# Shaping an antibody Fv against the CI protein

The target, CI protein: MRTETIGDRIRARRKELHLTQKELAAKVGVSNVAISQWEKDETAPKGDNLLKLTDALGCNPIYILHGED

The starting antibody Fv: VH: QVQLVESGGGVVQPGRSLRLSCAASGFTFGLRFMHWVRQAPGKGLEWVAVISILGILKYSVDSVKGRFTISRDNSKNTLFLQMNSLRAEDTAVYYCAKNLKPSGNSGAMDVWGQGTTVTVSS VL: QSVLTQPPSVSAAPGQKVTISCSGSSSKIGRSSVSWYQQLPGTAPKLLIYDNSKRPSGIPDRFSGSKSGTSTTLGITGLQTGDEADYYCGTWLRSPGRYVFGGGTKLTVL

Co-folded model of the target and the binder:
Amino acid sequence: MRTETIGDRIRARRKELHLTQKELAAKVGVSNVAISQWEKDETAPKGDNLLKLTDALGCNPIYILHGED
Amino acid sequence: QVQLVESGGGVVQPGRSLRLSCAASGFTFGLRFMHWVRQAPGKGLEWVAVISILGILKYSVDSVKGRFTISRDNSKNTLFLQMNSLRAEDTAVYYCAKNLKPSGNSGAMDVWGQGTTVTVSS
Amino acid sequence: QSVLTQPPSVSAAPGQKVTISCSGSSSKIGRSSVSWYQQLPGTAPKLLIYDNSKRPSGIPDRFSGSKSGTSTTLGITGLQTGDEADYYCGTWLRSPGRYVFGGGTKLTVL
Repeated sequence: MRTETIGDRIRARRKELHLTQKELAAKVGVSNVAISQWEKDETAPKGDNLLKLTDALGCNPIYILHGED
Repeated sequence: QVQLVESGGGVVQPGRSLRLSCAASGFTFGLRFMHWVRQAPGKGLEWVAVISILGILKYSVDSVKGRFTISRDNSKNTLFLQMNSLRAEDTAVYYCAKNLKPSGNSGAMDVWGQGTTVTVSS
Repeated sequence: QSVLTQPPSVSAAPGQKVTISCSGSSSKIGRSSVSWYQQLPGTAPKLLIYDNSKRPSGIPDRFSGSKSGTSTTLGITGLQTGDEADYYCGTWLRSPGRYVFGGGTKLTVL
């Protein structure tokens, strides 16, 4: 079993909220590509994007980054 | 001192609108999820709505969806509840409450206002 | 969705201990952080316990919380007449996100 990643936690929270990548991108104010890249662990959300992402997902930045609150 | 003060309650006829305000002081308002909770006369607490720090995420109880809108103005440290199409069952004391943690993970509400009364006469 | 169940009332004499239960019917409740609130007559609710067992500053240690499975318990020792109030448990539920309160328990100090 592989270790849960930042991308895995983003995807799991998005699916819990019944959001598509497009819908999440619109809420965060980024492109669909940015969401896809984050979920694939190709890039990580940083700065204002991390704040908007965690706000849109209703969770703590520490949870997204490390899996703990 | 951390303080929340609600206003905007009153007596209105069914079908009318009211807008509640909650003025916050003594804490960093823009770093806290905020809630509205109501209590009908002689009844228990009913959670109404929550709004995230930036207002991107909003949830509400099903009975008010499409009629009530939670919003906030972080520059004025103010939380709002726009209540449209009011019904007799919306009669209650409305409290605003501060989420204890910076995120919405637990939902514990550590500071409450004293409430504002909404009466919808049928 | 899950409903938090509390007894409608409990009573005990001054100086005694009382417990108030809060039970969920879902495994998601078992993973949730439960909070307890006191509402004195004619006043706004006040947070007593969060994260199942933690006390905010200013809450005396005669108030305690514990959790076992899907059930949580508020304990009050050294009962005082000023403890007569309604007590509510509450928890945050995910998917969709929402907060739920139990139905409330009226504590009478006899």

The site is a largely helical surface around Lys52, Asp55 and Ala56, running into a loop from Gly58 to Asn60, with Arg13 and Glu16 nearby. Antibody residues carry HC or LC for the heavy or light chain, and unprefixed residues belong to the target. Numbering is sequential along each chain and follows no antibody scheme. All structures and binding changes here are computed, and none has been checked by measurement.

## The Asp55 helix and its surroundings

The first variant pairs HC I56E with LC S95R. HC Ile56 lies against Lys52, Asp55 and Ala56, with a backbone hydrogen bond to Asp55, while LC Ser95 only grazes Glu16. The pair is predicted to weaken binding. No reliable bound structure emerges, and this comparison cannot separate the swaps.

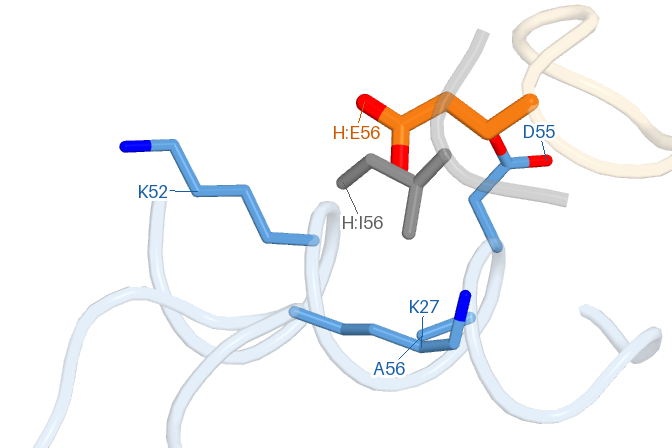
HC I56E beside Lys52, Asp55 and Ala56, with the old side chain gray, the new one orange and target residues blue. Dashes in these pictures mark polar contacts in a single prediction; the text follows the consensus of the predictions, so the two can differ.

Next come HC F33G and HC L57I. HC Phe33 rests on Gly58, and HC Leu57 skims the stretch from Asp55 to Gly58. When both swaps enter the current lead, still the starting design, predicted binding declines sharply. The pose is uncertain, and either losing the ring or reshaping the leucine could be responsible.

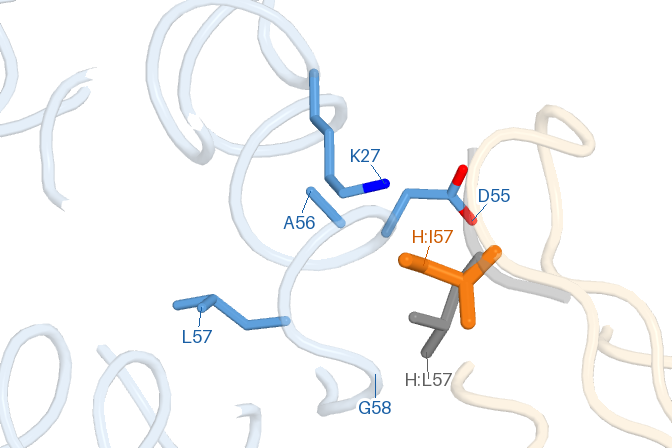
HC L57I and the target stretch from Asp55 to Gly58.

HC L54V shortens a leucine that sits against Lys52 and Asp55 and makes a backbone hydrogen bond to the latter. It makes modelled binding weaker. The new contacts cannot be placed with confidence, but valine may lack the reach and shape to fill the same space.

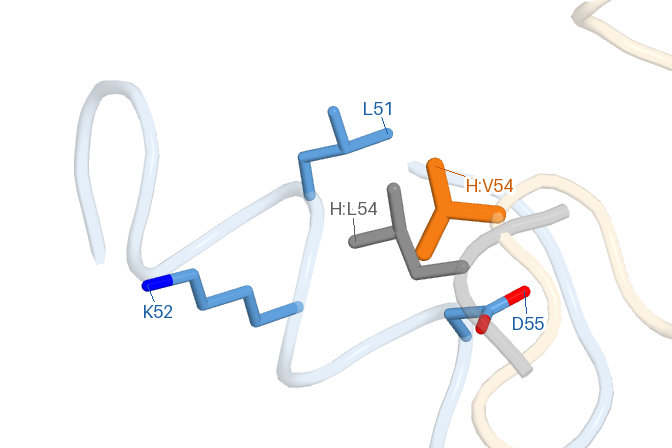
HC L54V near Leu51, Lys52 and Asp55.

HC I56E alone puts a carboxylate where isoleucine covers Lys52, Asp55 and Ala56. Against the current lead, this variant loses on predicted affinity, so the swap is costly even without LC S95R. There is no dependable pose, though a negative charge beside Asp55 is plausibly a poor substitute for nonpolar packing.

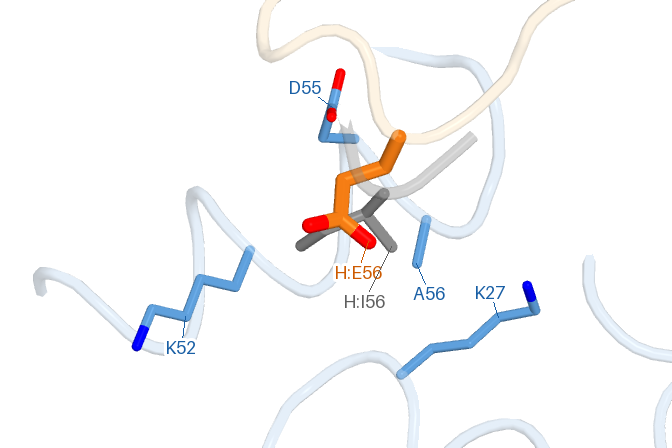
HC I56E with Lys27, Lys52, Asp55 and Ala56.

In CDR-H3, HC N105R replaces an asparagine that hydrogen-bonds to Asp69. The variant shows essentially unchanged computed binding and is not kept. The arginine forms a salt bridge with Glu16 but also lies against the positively charged Arg13. The new attraction may simply offset that repulsion and the lost hydrogen bond.

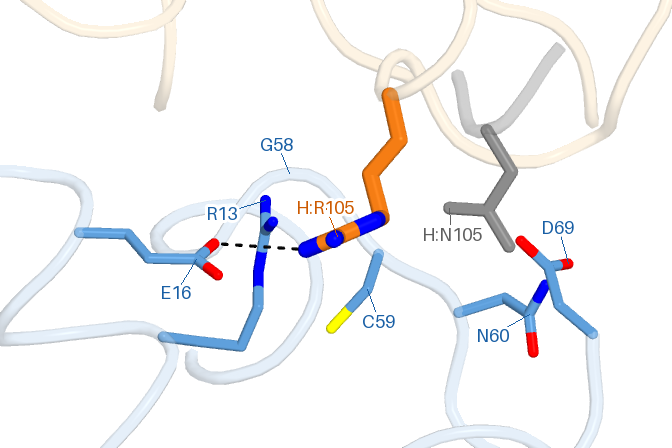
HC N105R with Arg13, Glu16 and Asp69.

## Along CDR-H2

HC I53L and HC L57D alter a residue with a backbone hydrogen bond to Asp55 and the leucine that brushes Asp55 through Gly58. Together they greatly weaken predicted binding. No convincing complex results. Repulsion between the new aspartate and Asp55 is one possibility, but neither swap is tested alone.

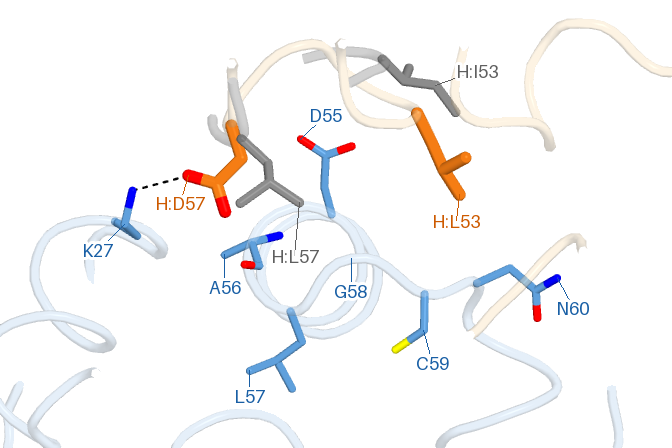
HC L57D and HC I53L beside the target segment from Asp55 to Asn60.

HC I56L moves the branch point of the side chain lying on Lys52, Asp55 and Ala56. With this swap, predicted binding improves, and the variant becomes the current lead. Leucine keeps the packing and the bond to Asp55, and adds a backbone hydrogen bond to Lys27. Branching farther from the main chain probably lets the loop settle more comfortably.

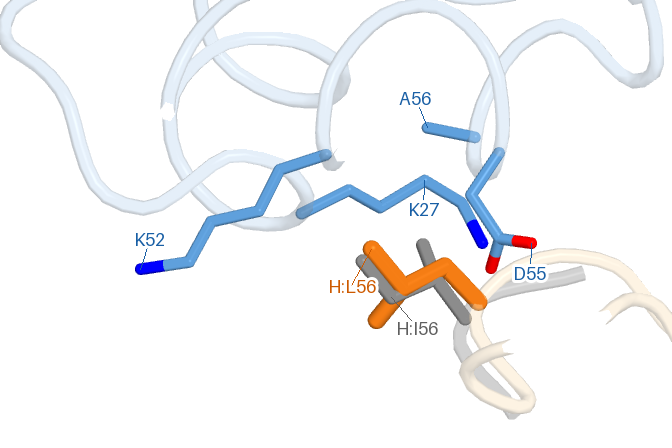
HC I56L among Lys27, Lys52, Asp55 and Ala56.

HC G55N adds a side chain to a glycine that makes a backbone hydrogen bond to Asp55. This makes computed binding weaker. The bond disappears, leaving asparagine in only glancing contact with Asp55. Glycine may permit a backbone geometry that asparagine holds less easily.

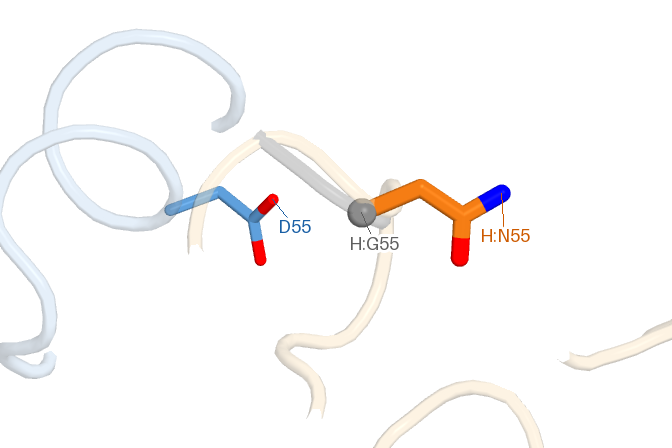
HC G55N opposite the target's Asp55.

HC L57I now comes with HC Y59F. Both original residues lightly touch Leu17, and the leucine also skirts Asp55 through Gly58. Against the current lead, the variant loses heavily on predicted affinity. Its bound arrangement is unresolved, so the loss cannot be divided between the altered branching and the missing hydroxyl.

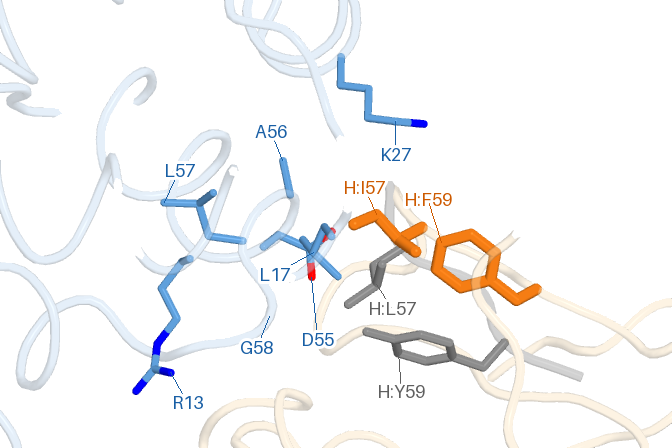
HC L57I and HC Y59F with Leu17 and Asp55 through Gly58.

HC L54I and HC L56M replace leucines that both press on Lys52 and Asp55, with HC Leu56 also bonded to Lys27. The variant shows reduced binding in the prediction. Both positions keep their backbone bonds to Asp55, but HC Ile54 trades Lys52 for Leu51, which HC Ile53 now meets too. HC Met56 loses the Ala56 packing and the Lys27 bond. Staying hydrophobic is apparently not enough, although either swap could carry the cost.

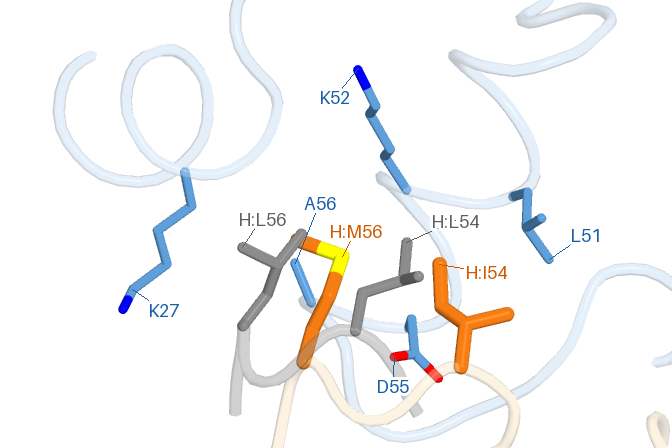
HC L56M and HC L54I with Lys27, Leu51, Lys52, Asp55 and Ala56.

HC L56H puts an imidazole in place of the leucine that covers Lys52, Asp55 and Ala56 and bonds to Lys27. It is predicted to weaken binding severely. No trustworthy pose is available, but a flat, polar ring probably suits this patch much less well than leucine does.

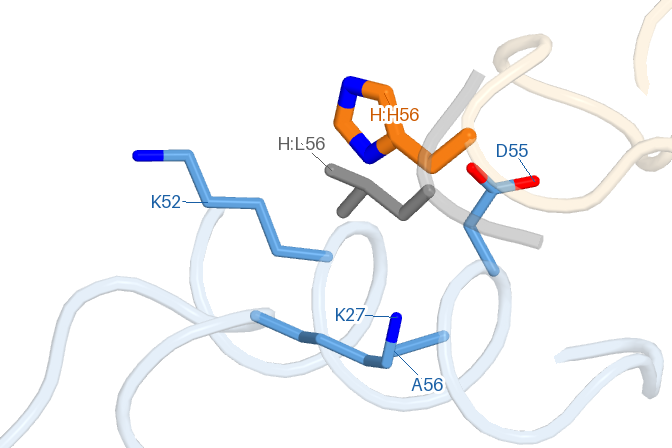
HC L56H with Lys27, Lys52, Asp55 and Ala56.

HC L57V trims the leucine that just reaches Leu17 and Asp55 through Gly58. When it is introduced, predicted binding falls steeply, and the complex cannot be modelled reliably. Such light contacts do not explain so large a loss. The leucine may support the loop's shape, which would also fit the paired variants carrying isoleucine or aspartate here.

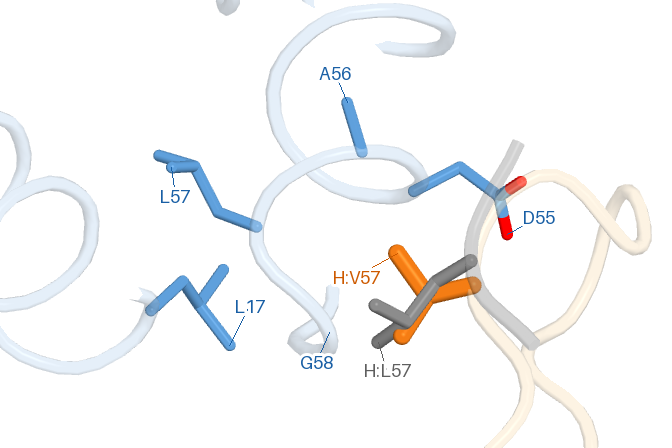
HC L57V near Leu17 and Asp55 through Gly58.

HC I53P is combined with LC S33Y. HC Ile53 has its backbone bond to Asp55, whereas LC Ser33 makes no persistent target contact. The pair makes predicted binding stronger, and both swaps join the current lead. Proline only grazes Asp55 and tyrosine finds no stable contact, so the contacts leave the gain unexplained. Proline might stiffen the loop in a useful shape, but an indirect effect of the tyrosine is also possible.

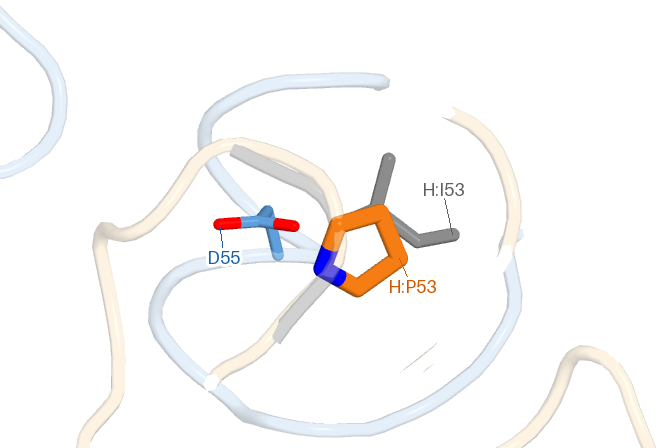
HC I53P beside Asp55.

HC L54R brings a long, charged side chain to the leucine's place against Lys52 and Asp55. Compared with the current lead, it loses on computed affinity. Arginine retains those contacts, reaches Leu51 and forms a salt bridge with Asp48, so the contacts alone do not account for the result. The cost of desolvating and ordering it near Lys52 may outweigh what it adds.

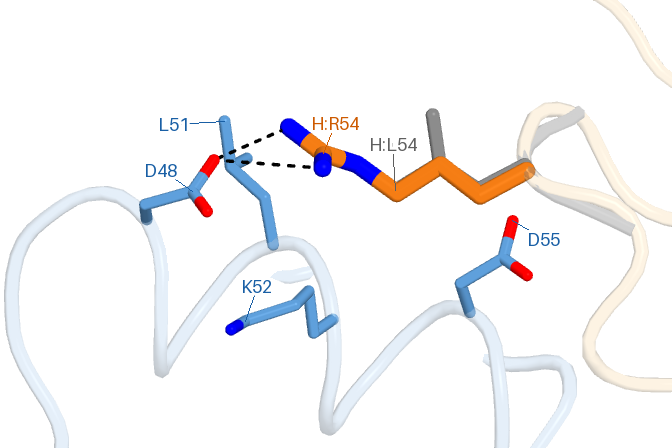
HC L54R with Asp48, Leu51, Lys52 and Asp55.

## CDR-H3 at the target loop

HC N99S and HC S103L arrive together. HC Asn99 has no lasting contact with the target, and HC Ser103 rests against Asn60. The variant shows greatly improved predicted binding and becomes the current lead. HC Leu103 now packs against Pro61, while HC Ser99 still makes no consistent contact. Leucine on a nonpolar proline ring is a plausible source of the gain, though HC N99S could contribute by reshaping the loop.

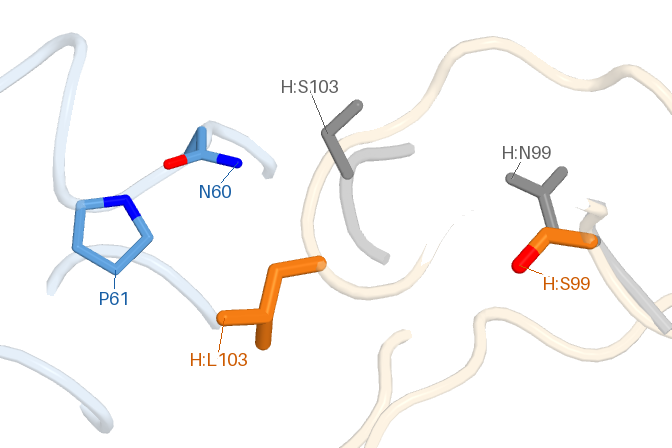
HC S103L and HC N99S with Asn60 and Pro61, the old binder laid onto the new pose.

## CDR-H2 and CDR-L3

HC L54Y is paired with LC R94Q. HC Leu54 now contacts Leu51, Lys52 and Asp55, and LC Arg94 forms a salt bridge with Glu16 while sitting near the like charge of Arg13. These swaps greatly weaken predicted binding. Tyrosine keeps the leucine's contacts, but neighbouring HC Gly55 loses its backbone bond to Asp55, and glutamine scarcely reaches Arg13 or Glu16. A loop displaced by the ring, the missing salt bridge, or both could explain the loss.

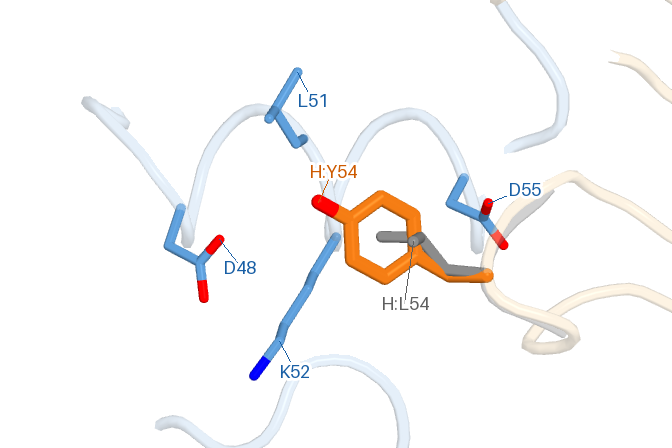
HC L54Y with Asp48, Leu51, Lys52 and Asp55.

## The whole interface

The best design carries HC I53P, HC I56L, HC N99S, HC S103L and LC S33Y. It is predicted to bind far better than the start, and its interface is modelled with confidence.

Its sequence: VH: QVQLVESGGGVVQPGRSLRLSCAASGFTFGLRFMHWVRQAPGKGLEWVAVISPLGLLKYSVDSVKGRFTISRDNSKNTLFLQMNSLRAEDTAVYYCAKSLKPLGNSGAMDVWGQGTTVTVSS VL: QSVLTQPPSVSAAPGQKVTISCSGSSSKIGRSYVSWYQQLPGTAPKLLIYDNSKRPSGIPDRFSGSKSGTSTTLGITGLQTGDEADYYCGTWLRSPGRYVFGGGTKLTVL

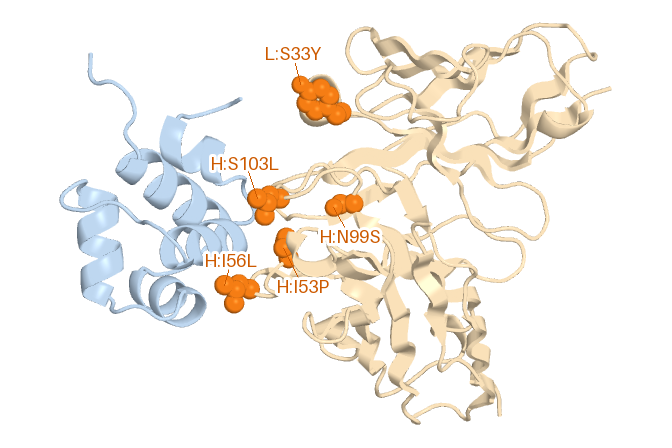
The final complex, with the target pale blue, the binder pale orange and side chains that differ from the start as orange spheres.

The predictions favor a binder that holds Asp55 with CDR-H2, through a hydrogen bond from HC Ser52 and backbone bonds from HC Leu54, HC Gly55 and HC Leu56. They prefer leucine at HC 54 and HC 56 to cover the helix, glycine between them, and leucine at HC 57 despite its light contact. They also favor HC Leu103 against Pro61 together with HC Ser99, and HC Pro53 together with LC Tyr33, each supported only as a pair. In the best model, the positive LC Arg94 and the small, polar LC Ser95 engage Glu16.

The computed results argue against valine or arginine at HC 54, asparagine at HC 55, glutamate or histidine at HC 56, and valine at HC 57. They also disfavor tyrosine at HC 54 combined with loss of LC Arg94. On this surface, closely fitting nonpolar side chains and an intact set of bonds from HC 54 through HC 56 to Asp55 are expected to do more than an added salt bridge.